# Design review: a nanobody against a Roseibium BLUF domain-containing protein

The target is a BLUF domain-containing protein from unclassified Roseibium.

Target sequence, possibly a single domain: MTSLVYASHANNIDERKISDILEKARANNAKLDVSGVLLFNSAYFLQCLEGSRESVNELYQKILNDDRHSAPLILDYRSISERDYSQWSMGYIGESVRFENEVLRFSNSRRFQPYQMAGDGARAFLKAVASSCA

Starting nanobody, numbered sequentially along the chain: QVQLQESGGGLVQAGGSLRLSCAASGNIYRINIMGWYRQAPGKERELVAGITSGGSTNYADSVKGRFTISRDNAKNTVYLQMNSLKPEDTAVYYCAVDATPKDYRDVILNYWGQGTQVTVSS

The two are predicted to dock like this:
Amino acid sequence: MTSLVYASHANNIDERKISDILEKARANNAKLDVSGVLLFNSAYFLQCLEGSRESVNELYQKILNDDRHSAPLILDYRSISERDYSQWSMGYIGESVRFENEVLRFSNSRRFQPYQMAGDGARAFLKAVASSCA
Amino acid sequence: QVQLQESGGGLVQAGGSLRLSCAASGNIYRINIMGWYRQAPGKERELVAGITSGGSTNYADSVKGRFTISRDNAKNTVYLQMNSLKPEDTAVYYCAVDATPKDYRDVILNYWGQGTQVTVSS
């Protein structure tokens, strides 16, 4: 099993675009037995995808071609033996200031700057925030 | 958490009808989208039908005209009326719900039912 964490710049994102992203992601992920979580904050996306190597790679190719974001950067890509998000085809965590302390735990400041996070730090941040919502 | 209670599956002869229901309960501030997926043996899971809180519907081409999705927002329940059933409709049918929990209004989480078997014999 594979886990991929990546960040990207959101392009002109509004509530309707988020709904469209989630609808497509959940349908595609259900088809491929992929699980994960998508976080949007400060004009950035941070996402984790879990599944077979083939399915995760297939989904990431679609992500690279999606014009609703730009500059996608893989932060962490590893083999896993168990999923963190097995219950969700795609959990979504939207804009909030309530996890500034979690940002500080895993980065140099309370500003969410996912491109500046270590890959294991970004993964742990996303898990901590997602766990608090479940 | 959110719990999904599915019902209405079973064995039916071709040309027959079934009605699936799925009730959502638990820590819910808002339900955004409700729907049904299915998975036949050896096949990928596919969307069958979805319905938004405002009543907008979406159907797979293979079921248009035969299946009708509806929801009761007061009961947080989604229904799938399946008419003119074919052996090709044989699958496990899963309820799927996108919901916002009470304590975290900035999130949308998706939930799956356990699945209910629909078998259409010829």
């Amino acid at each position: 099993m594979t886990s991929l964490v990546y960040a990207s710049h959101a392009n002109n994102i509004d509530e309707r675009k988020i709904s469209d992203i989630l609808e497509k992601a959940r349908a595609n992920n259900a088809k491929l037995d992929v699980s994960g979580v998508l976080l949007f904050n400060s004009a950035y996306f941070l996402q984790c995808l879990e599944g077979s190597r083939e399915s995760v790679n297939e989904l990431y190719q679609k992500i690279l071609n999606d014009d609703r974001h730009s500059a996608p950067l893989i932060l962490d890509y590893r083999s896993i033996s168990e999923r963190d998000y097995s219950q969700w085809s795609m959990g979504y965590i939207g804009e909030s200031v309530r996890f500034e302390n979690e940002v500080l735990r895993f980065s140099n400041s309370r500003r969410f700057q996912p491109y500046q996070m270590a890959g294991d730090g970004a993964r742990a941040f996303l898990k901590a925030v997602a766990s608090s919502c479940a | 958490q959110v719990q999904l209670q599915e019902s209405g599956g079973g064995l039916v002869q071709a040309g027959g009808s079934l009605r699936l229901s799925c009730a959502a309960s638990g820590n819910i501030y808002r339900i955004n989208i409700m729907g049904w997926y299915r998975q036949a043996p050896g096949k990928e899971r596919e969307l069958v039908a979805g319905i938004t809180s405002g009543g907008s519907t979406n159907y797979a081409d293979s079921v248009k005209g035969r299946f009708t999705i509806s929801r009761d927002n007061a009961k947080n329940t989604v229904y799938l009326q399946m008419n003119s059933l074919k052996p090709e409709d044989t699958a496990v049918y899963y309820c799927a719900v996108d919901a916002t929990p009470k304590d975290y209004r900035d999130v949308i989480l998706n939930y799956w039912g356990q699945g209910t078997q629909v078998t259409v014999s010829s």

Every structure and effect on binding described here is a computational prediction, not a measurement.

## CDR3 and the edge of CDR1

Round 1 changes binder Ile108 to Gly and Asn110 to Asp, a pair I'd call a predicted loser for binding. In the starting design, CDR3 residue Ile108 rests against target Leu22 and Tyr92 and pairs its backbone with Tyr92, while Asn110 hydrogen-bonds to the backbone of target Ser89 and Met90. The variant has no reliable pose. Glycine plausibly costs hydrophobic packing, but the replacements are not tested separately here.

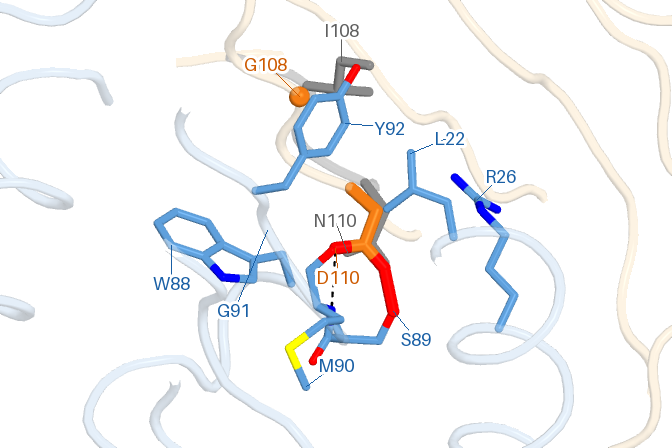
Ile108 to Gly and Asn110 to Asp near target Leu22, Arg26 and Tyr92, with old side chains gray, new ones orange and target residues blue. Each close-up shows one of several predicted models, with close polar atoms joined by dashes; the text follows the consensus of the predictions, so the two can differ.

In round 2, introducing Asn32 to Leu in CDR1 and Thr100 to Arg in CDR3 lowers the binder's predicted affinity. Neither original residue touches the target consistently, and the variant cannot be placed with confidence, so contacts do not explain the loss.

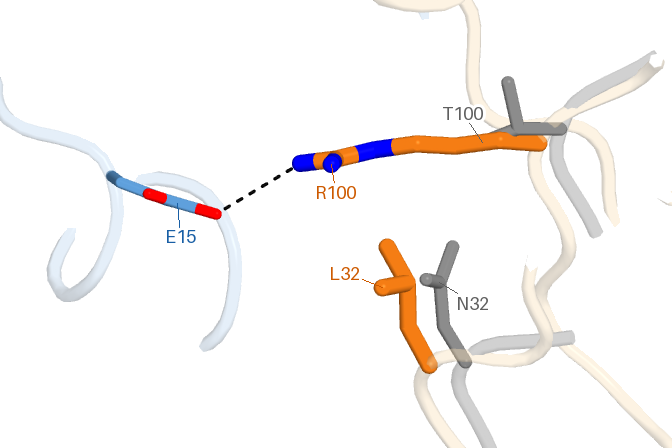
Asn32 to Leu and Thr100 to Arg, with target Glu15.

## CDR3 against the target's helices

With Tyr104 to Asp in round 3, the binder is expected to hold the target less firmly. The tyrosine lies against target Arg98, Ser132 and Cys133 and hydrogen-bonds to the Ser132 backbone. The new pose is uncertain, but a short carboxylate probably cannot cover the surface that the ring does.

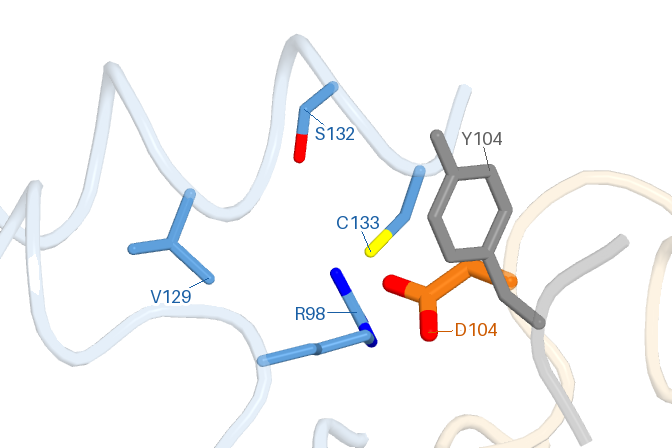
Tyr104 to Asp, overlaid on the incumbent's pose, with target Arg98, Ser132 and Cys133.

In round 4's variant, Asp98 to Pro with Leu109 to Ser, predicted recognition is far poorer than in the incumbent. Binder Asp98 forms a salt bridge with target Arg26, and Leu109 leans on target Trp88. No dependable pose emerges. The lost charge, the lost hydrophobic contact or proline's backbone constraint could each contribute.

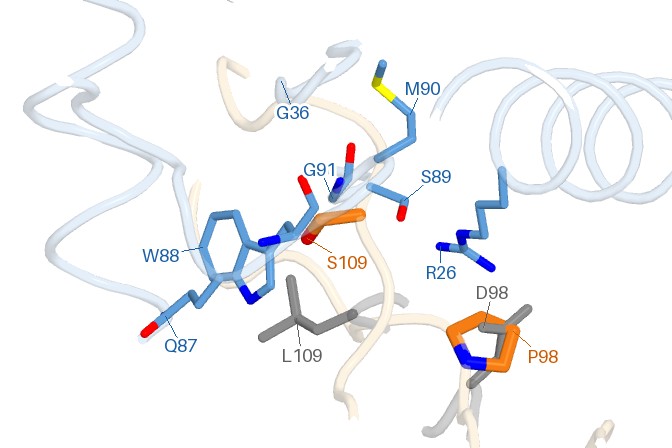
Asp98 to Pro and Leu109 to Ser, overlaid on the incumbent's pose, with target Arg26 and Trp88.

Computed for round 5, Asp98 to Ser with Asn110 to Trp: weaker binding. Both original binder residues touch target Arg26, and Asn110 also fits against target Trp88 and Ser89. An indole may be too bulky for that polar site, though an unresolved pose and paired replacements leave the cause open.

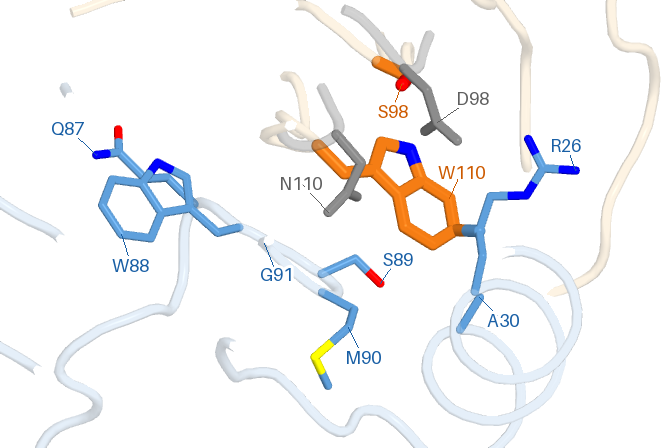
Asp98 to Ser and Asn110 to Trp, with target Arg26, Trp88 and Ser89.

Round 6 pairs Asp98 to Gln with Tyr104 to Phe, which I'd call a loser in predicted binding. Glutamine lacks the charge that pairs with target Arg26, while phenylalanine keeps the ring but drops a hydroxyl that may supply the bond to target Ser132. Without a trustworthy pose, neither can be singled out.

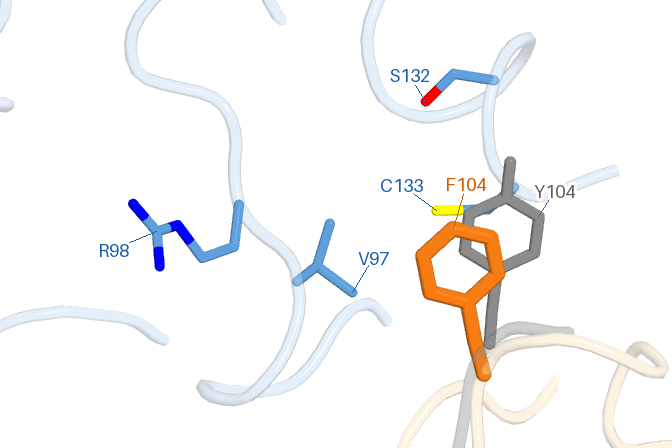
Tyr104 to Phe, with target Arg98, Ser132 and Cys133.

## CDR3 along the target strand and adjoining loop

Introducing Val107 to Ala in round 7 decreases predicted affinity. Binder Val107 nestles against target Ile93 and Cys133. The variant's placement is unclear, but alanine likely leaves this hydrophobic patch underfilled.

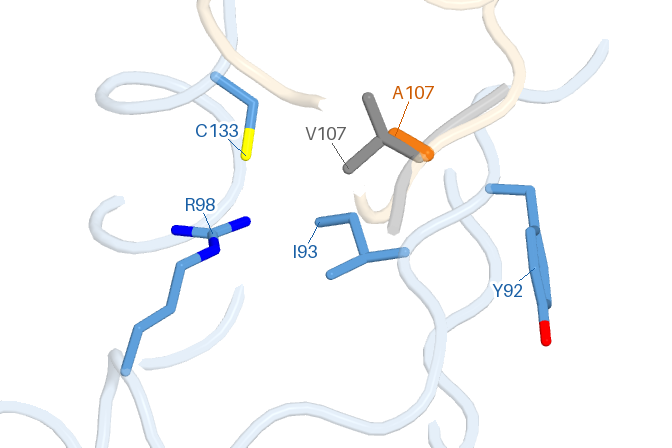
Val107 to Ala, overlaid on the incumbent's pose, with target Ile93 and Cys133.

With Val107 to Ile and Ile108 to Pro in round 8, the modelled binder holds the target far less firmly and finds no convincing pose. Proline has no amide hydrogen and could disrupt the backbone pairing of binder Ile108 with target Tyr92. The larger residue at 107 might also crowd target Ile93.

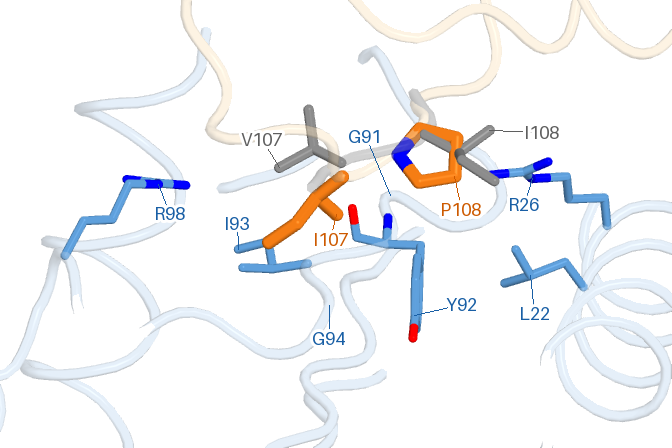
Val107 to Ile and Ile108 to Pro, overlaid on the incumbent's pose, with target Leu22, Tyr92 and Ile93.

In the Asp106 to Ile variant of round 9, predicted recognition is far poorer than in the incumbent, still the starting design. Binder Asp106 pairs its backbone with target Gly94, touches Ser96 and forms a salt bridge with target Arg98. The variant has no settled pose; a beta-branched side chain may not suit the backbone shape needed here.

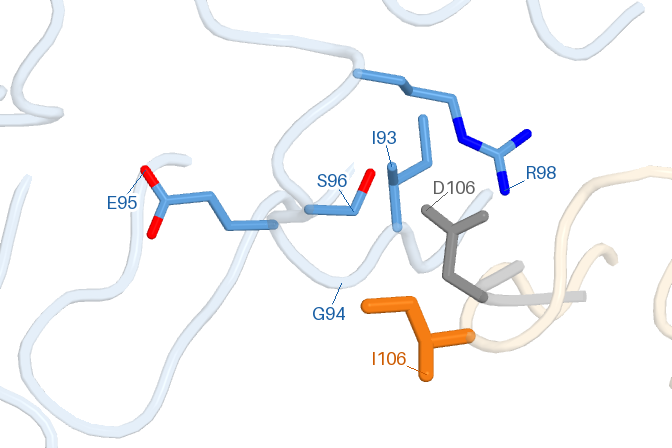
Asp106 to Ile, with target Gly94, Ser96 and Arg98.

Computed for round 10, Asp103 to Arg with Asp106 to Gly: tighter binding, and both replacements enter the incumbent. Binder Asp103 has no steady contact, whereas Arg103 just grazes target Ser132 and Ala134. Gly106 keeps the backbone bond to target Gly94 but gives up the Ser96 contact and the salt bridge. Contacts alone do not explain the gain, which might reflect glycine's backbone freedom or the loop's reduced negative charge.

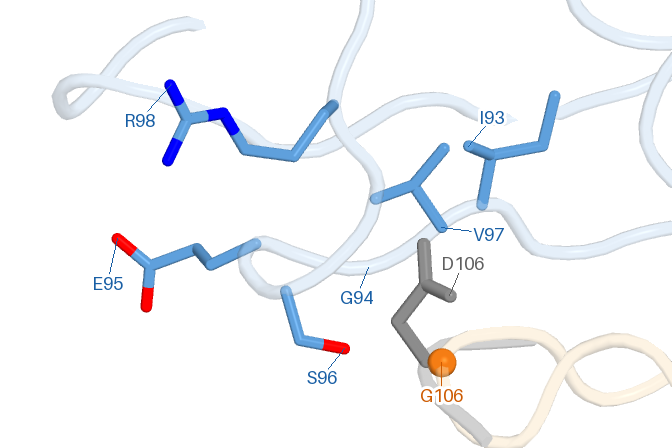
Asp106 to Gly, with target Gly94, Ser96 and Arg98.

I'd call round 11's Gly106 to Thr a heavy loser in predicted binding. Glycine offers only its backbone bond to target Gly94, and the variant cannot be reliably positioned. Threonine is beta-branched like isoleucine, which supports the idea that branching strains this part of the loop.

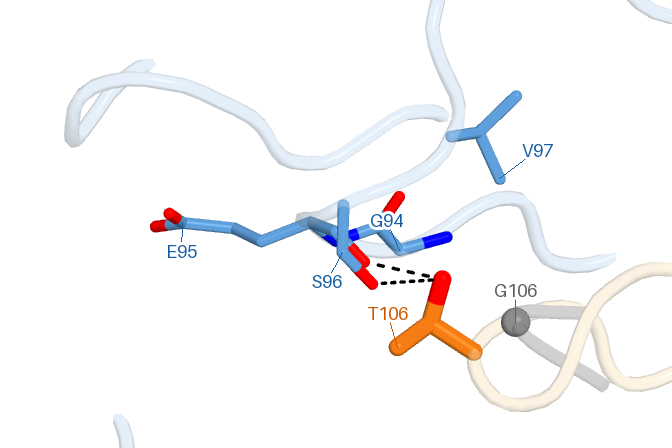
Gly106 to Thr, with target Gly94, Glu95 and Ser96.

## The patch around target Trp88 and Arg26

Introducing Arg103 to Lys and Leu109 to Tyr in round 12 sharply lowers predicted affinity. Lysine preserves the charge at a marginal contact, so suspicion falls on fitting tyrosine where leucine meets target Trp88. That remains an inference, since the replacements come together and the pose is uncertain.

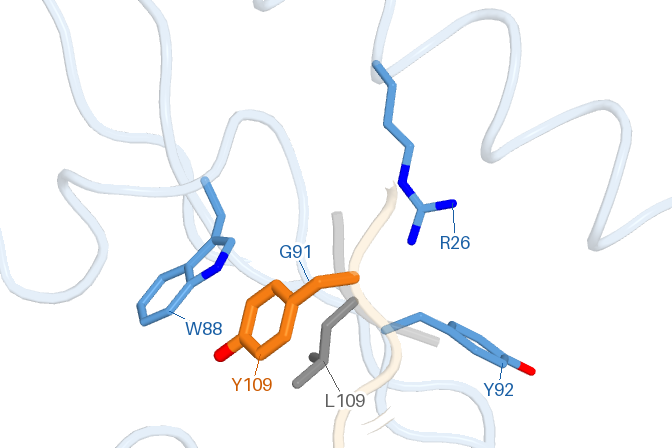
Leu109 to Tyr, with target Trp88, Gly91 and Tyr92.

With Asn110 to Asp alone in round 13, the binder is predicted to hold the target more firmly and becomes the incumbent. Aspartate keeps asparagine's packing and its hydrogen bonds to target Ser89 and Met90, and adds a salt bridge to target Arg26. Binder Leu109 also gains contact with target Gly91. Adding a complementary charge with little change in shape likely explains the gain. It also points to Ile108 to Gly as the liability in round 1, although the background differs.

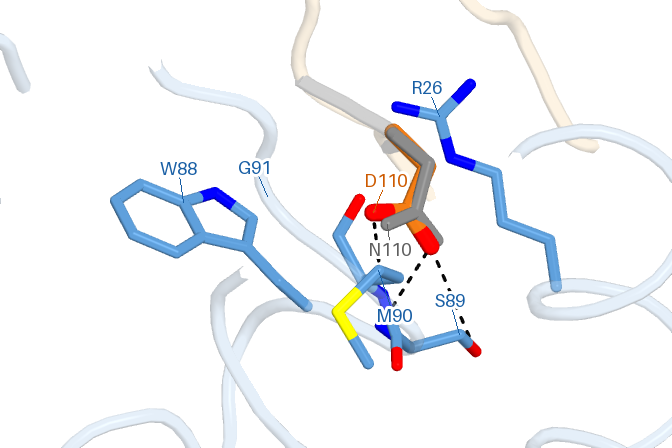
Asn110 to Asp, with target Arg26, Trp88, Ser89 and Met90.

In round 14's variant, Arg105 to Glu with Asp110 to Asn, modelled recognition is far poorer than in the incumbent. Binder Arg105 only brushes target Ser96, and glutamate makes no steady contact. Asn110 still touches target Arg26 but loses the salt bridge and the contacts with Trp88, Ser89 and Met90. This fits a preference for aspartate, though the charge reversal at 105 may contribute.

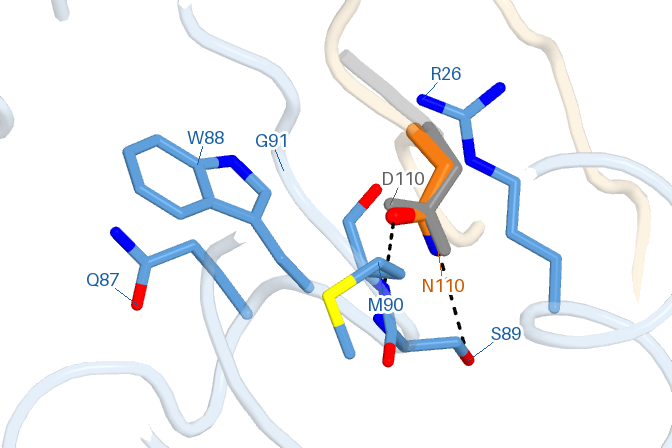
Asp110 to Asn, with target Arg26, Trp88, Ser89 and Met90.

## The target loops flanking the strand

Computed for round 15, Gly106 to Thr on the incumbent that now carries Asp110: far weaker binding. Threonine keeps the backbone bond to target Gly94, packs against Gly94 and Ser96, and adds hydrogen bonds to Ser96. These extra contacts do not explain the loss, and loop strain remains a plausible cause.

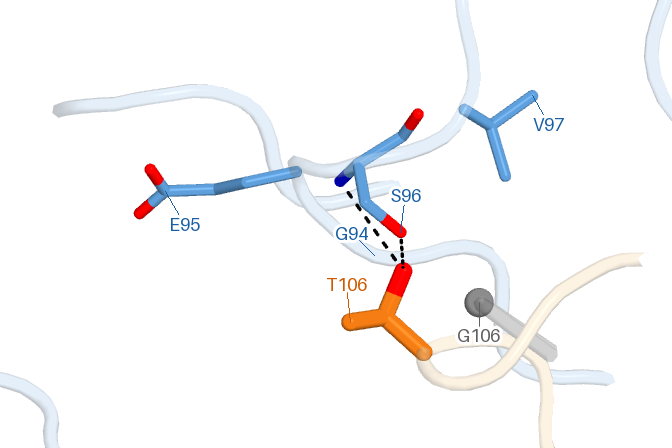
Gly106 to Thr, with target Gly94, Ser96 and Val97.

I'd call Asp110 to Ser, in round 16, a predicted loser by a wide margin. Serine makes only backbone bonds to target Ser89 and Met90, without aspartate's packing or its salt bridge to target Arg26. Binder Ile108 loses its bond to Arg26, and framework Tyr37 leaves target Ala27. New contacts from binder Tyr104 to target Val97 and binder Tyr111 to target Trp88 do not compensate. A short, neutral side chain seems unable to anchor this patch.

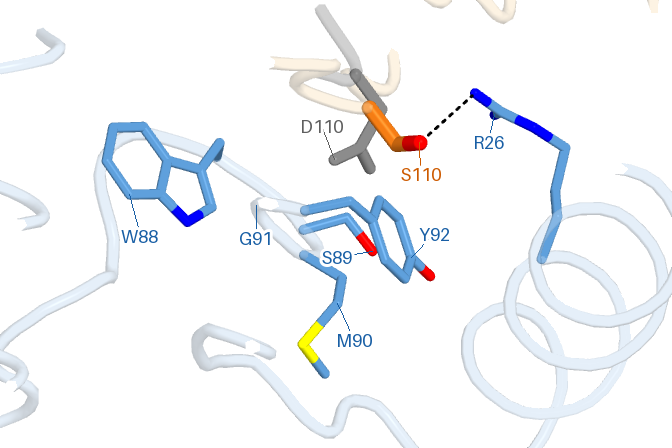
Asp110 to Ser, with target Arg26, Trp88, Ser89 and Met90.

## The helix face at target Glu23 and Arg26

Introducing Ile33 to Thr and Asp98 to Ser in round 17 increases predicted affinity, and both are kept. In CDR1, Ile33 has no steady contact, while Thr33 lightly touches target Glu23. Binder Ser98 trades the salt bridge with target Arg26 for a hydrogen bond, and Leu109 loses contact with target Gly91. With Asp110 already pairing with Arg26, another acid may be unnecessary, but neither replacement can be credited alone.

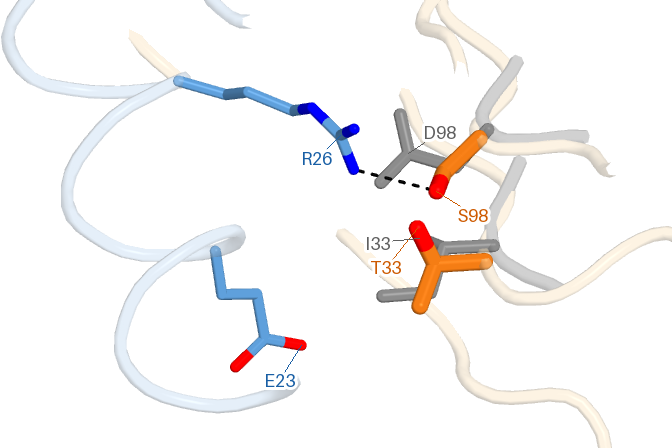
Ile33 to Thr and Asp98 to Ser, with target Glu23 and Arg26.

## The whole interface

The best design comes from round 17 and carries Ile33 to Thr, Asp98 to Ser, Asp103 to Arg, Asp106 to Gly and Asn110 to Asp. Its predicted binding is far better than the starting design's, with moderate confidence in the modelled interface.

Final sequence: QVQLQESGGGLVQAGGSLRLSCAASGNIYRINTMGWYRQAPGKERELVAGITSGGSTNYADSVKGRFTISRDNAKNTVYLQMNSLKPEDTAVYYCAVSATPKRYRGVILDYWGQGTQVTVSS

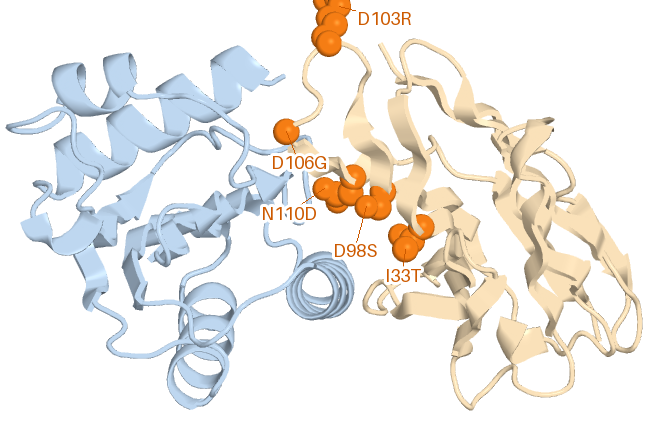
The final complex, with the target pale blue, the binder pale orange and side chains that differ from the start as orange spheres.

The predictions favor a CDR3 whose backbone pairs with target Tyr92 and Gly94, supported by hydrophobic side chains. Binder Val107 covers target Ile93 and Cys133, Ile108 covers target Leu22 and Tyr92, Leu109 meets target Trp88, and Tyr104 lies over target Ser132 and Cys133. They favor aspartate at binder position 110 to pair with target Arg26, and alongside it a small polar serine serves at 98. Glycine at 106 and arginine at 103 are favored as a pair. Binder framework residues Tyr37, Glu44, Arg45 and Trp112 rest on the target helix around Ala30, but their preferences are untested.

The same predictions argue against beta-branching at binder position 106, aspartate at 104, alanine at 107 and serine at 110. On the less direct evidence of paired replacements, they also discourage glycine or proline at 108, serine or tyrosine at 109, and tryptophan at 110.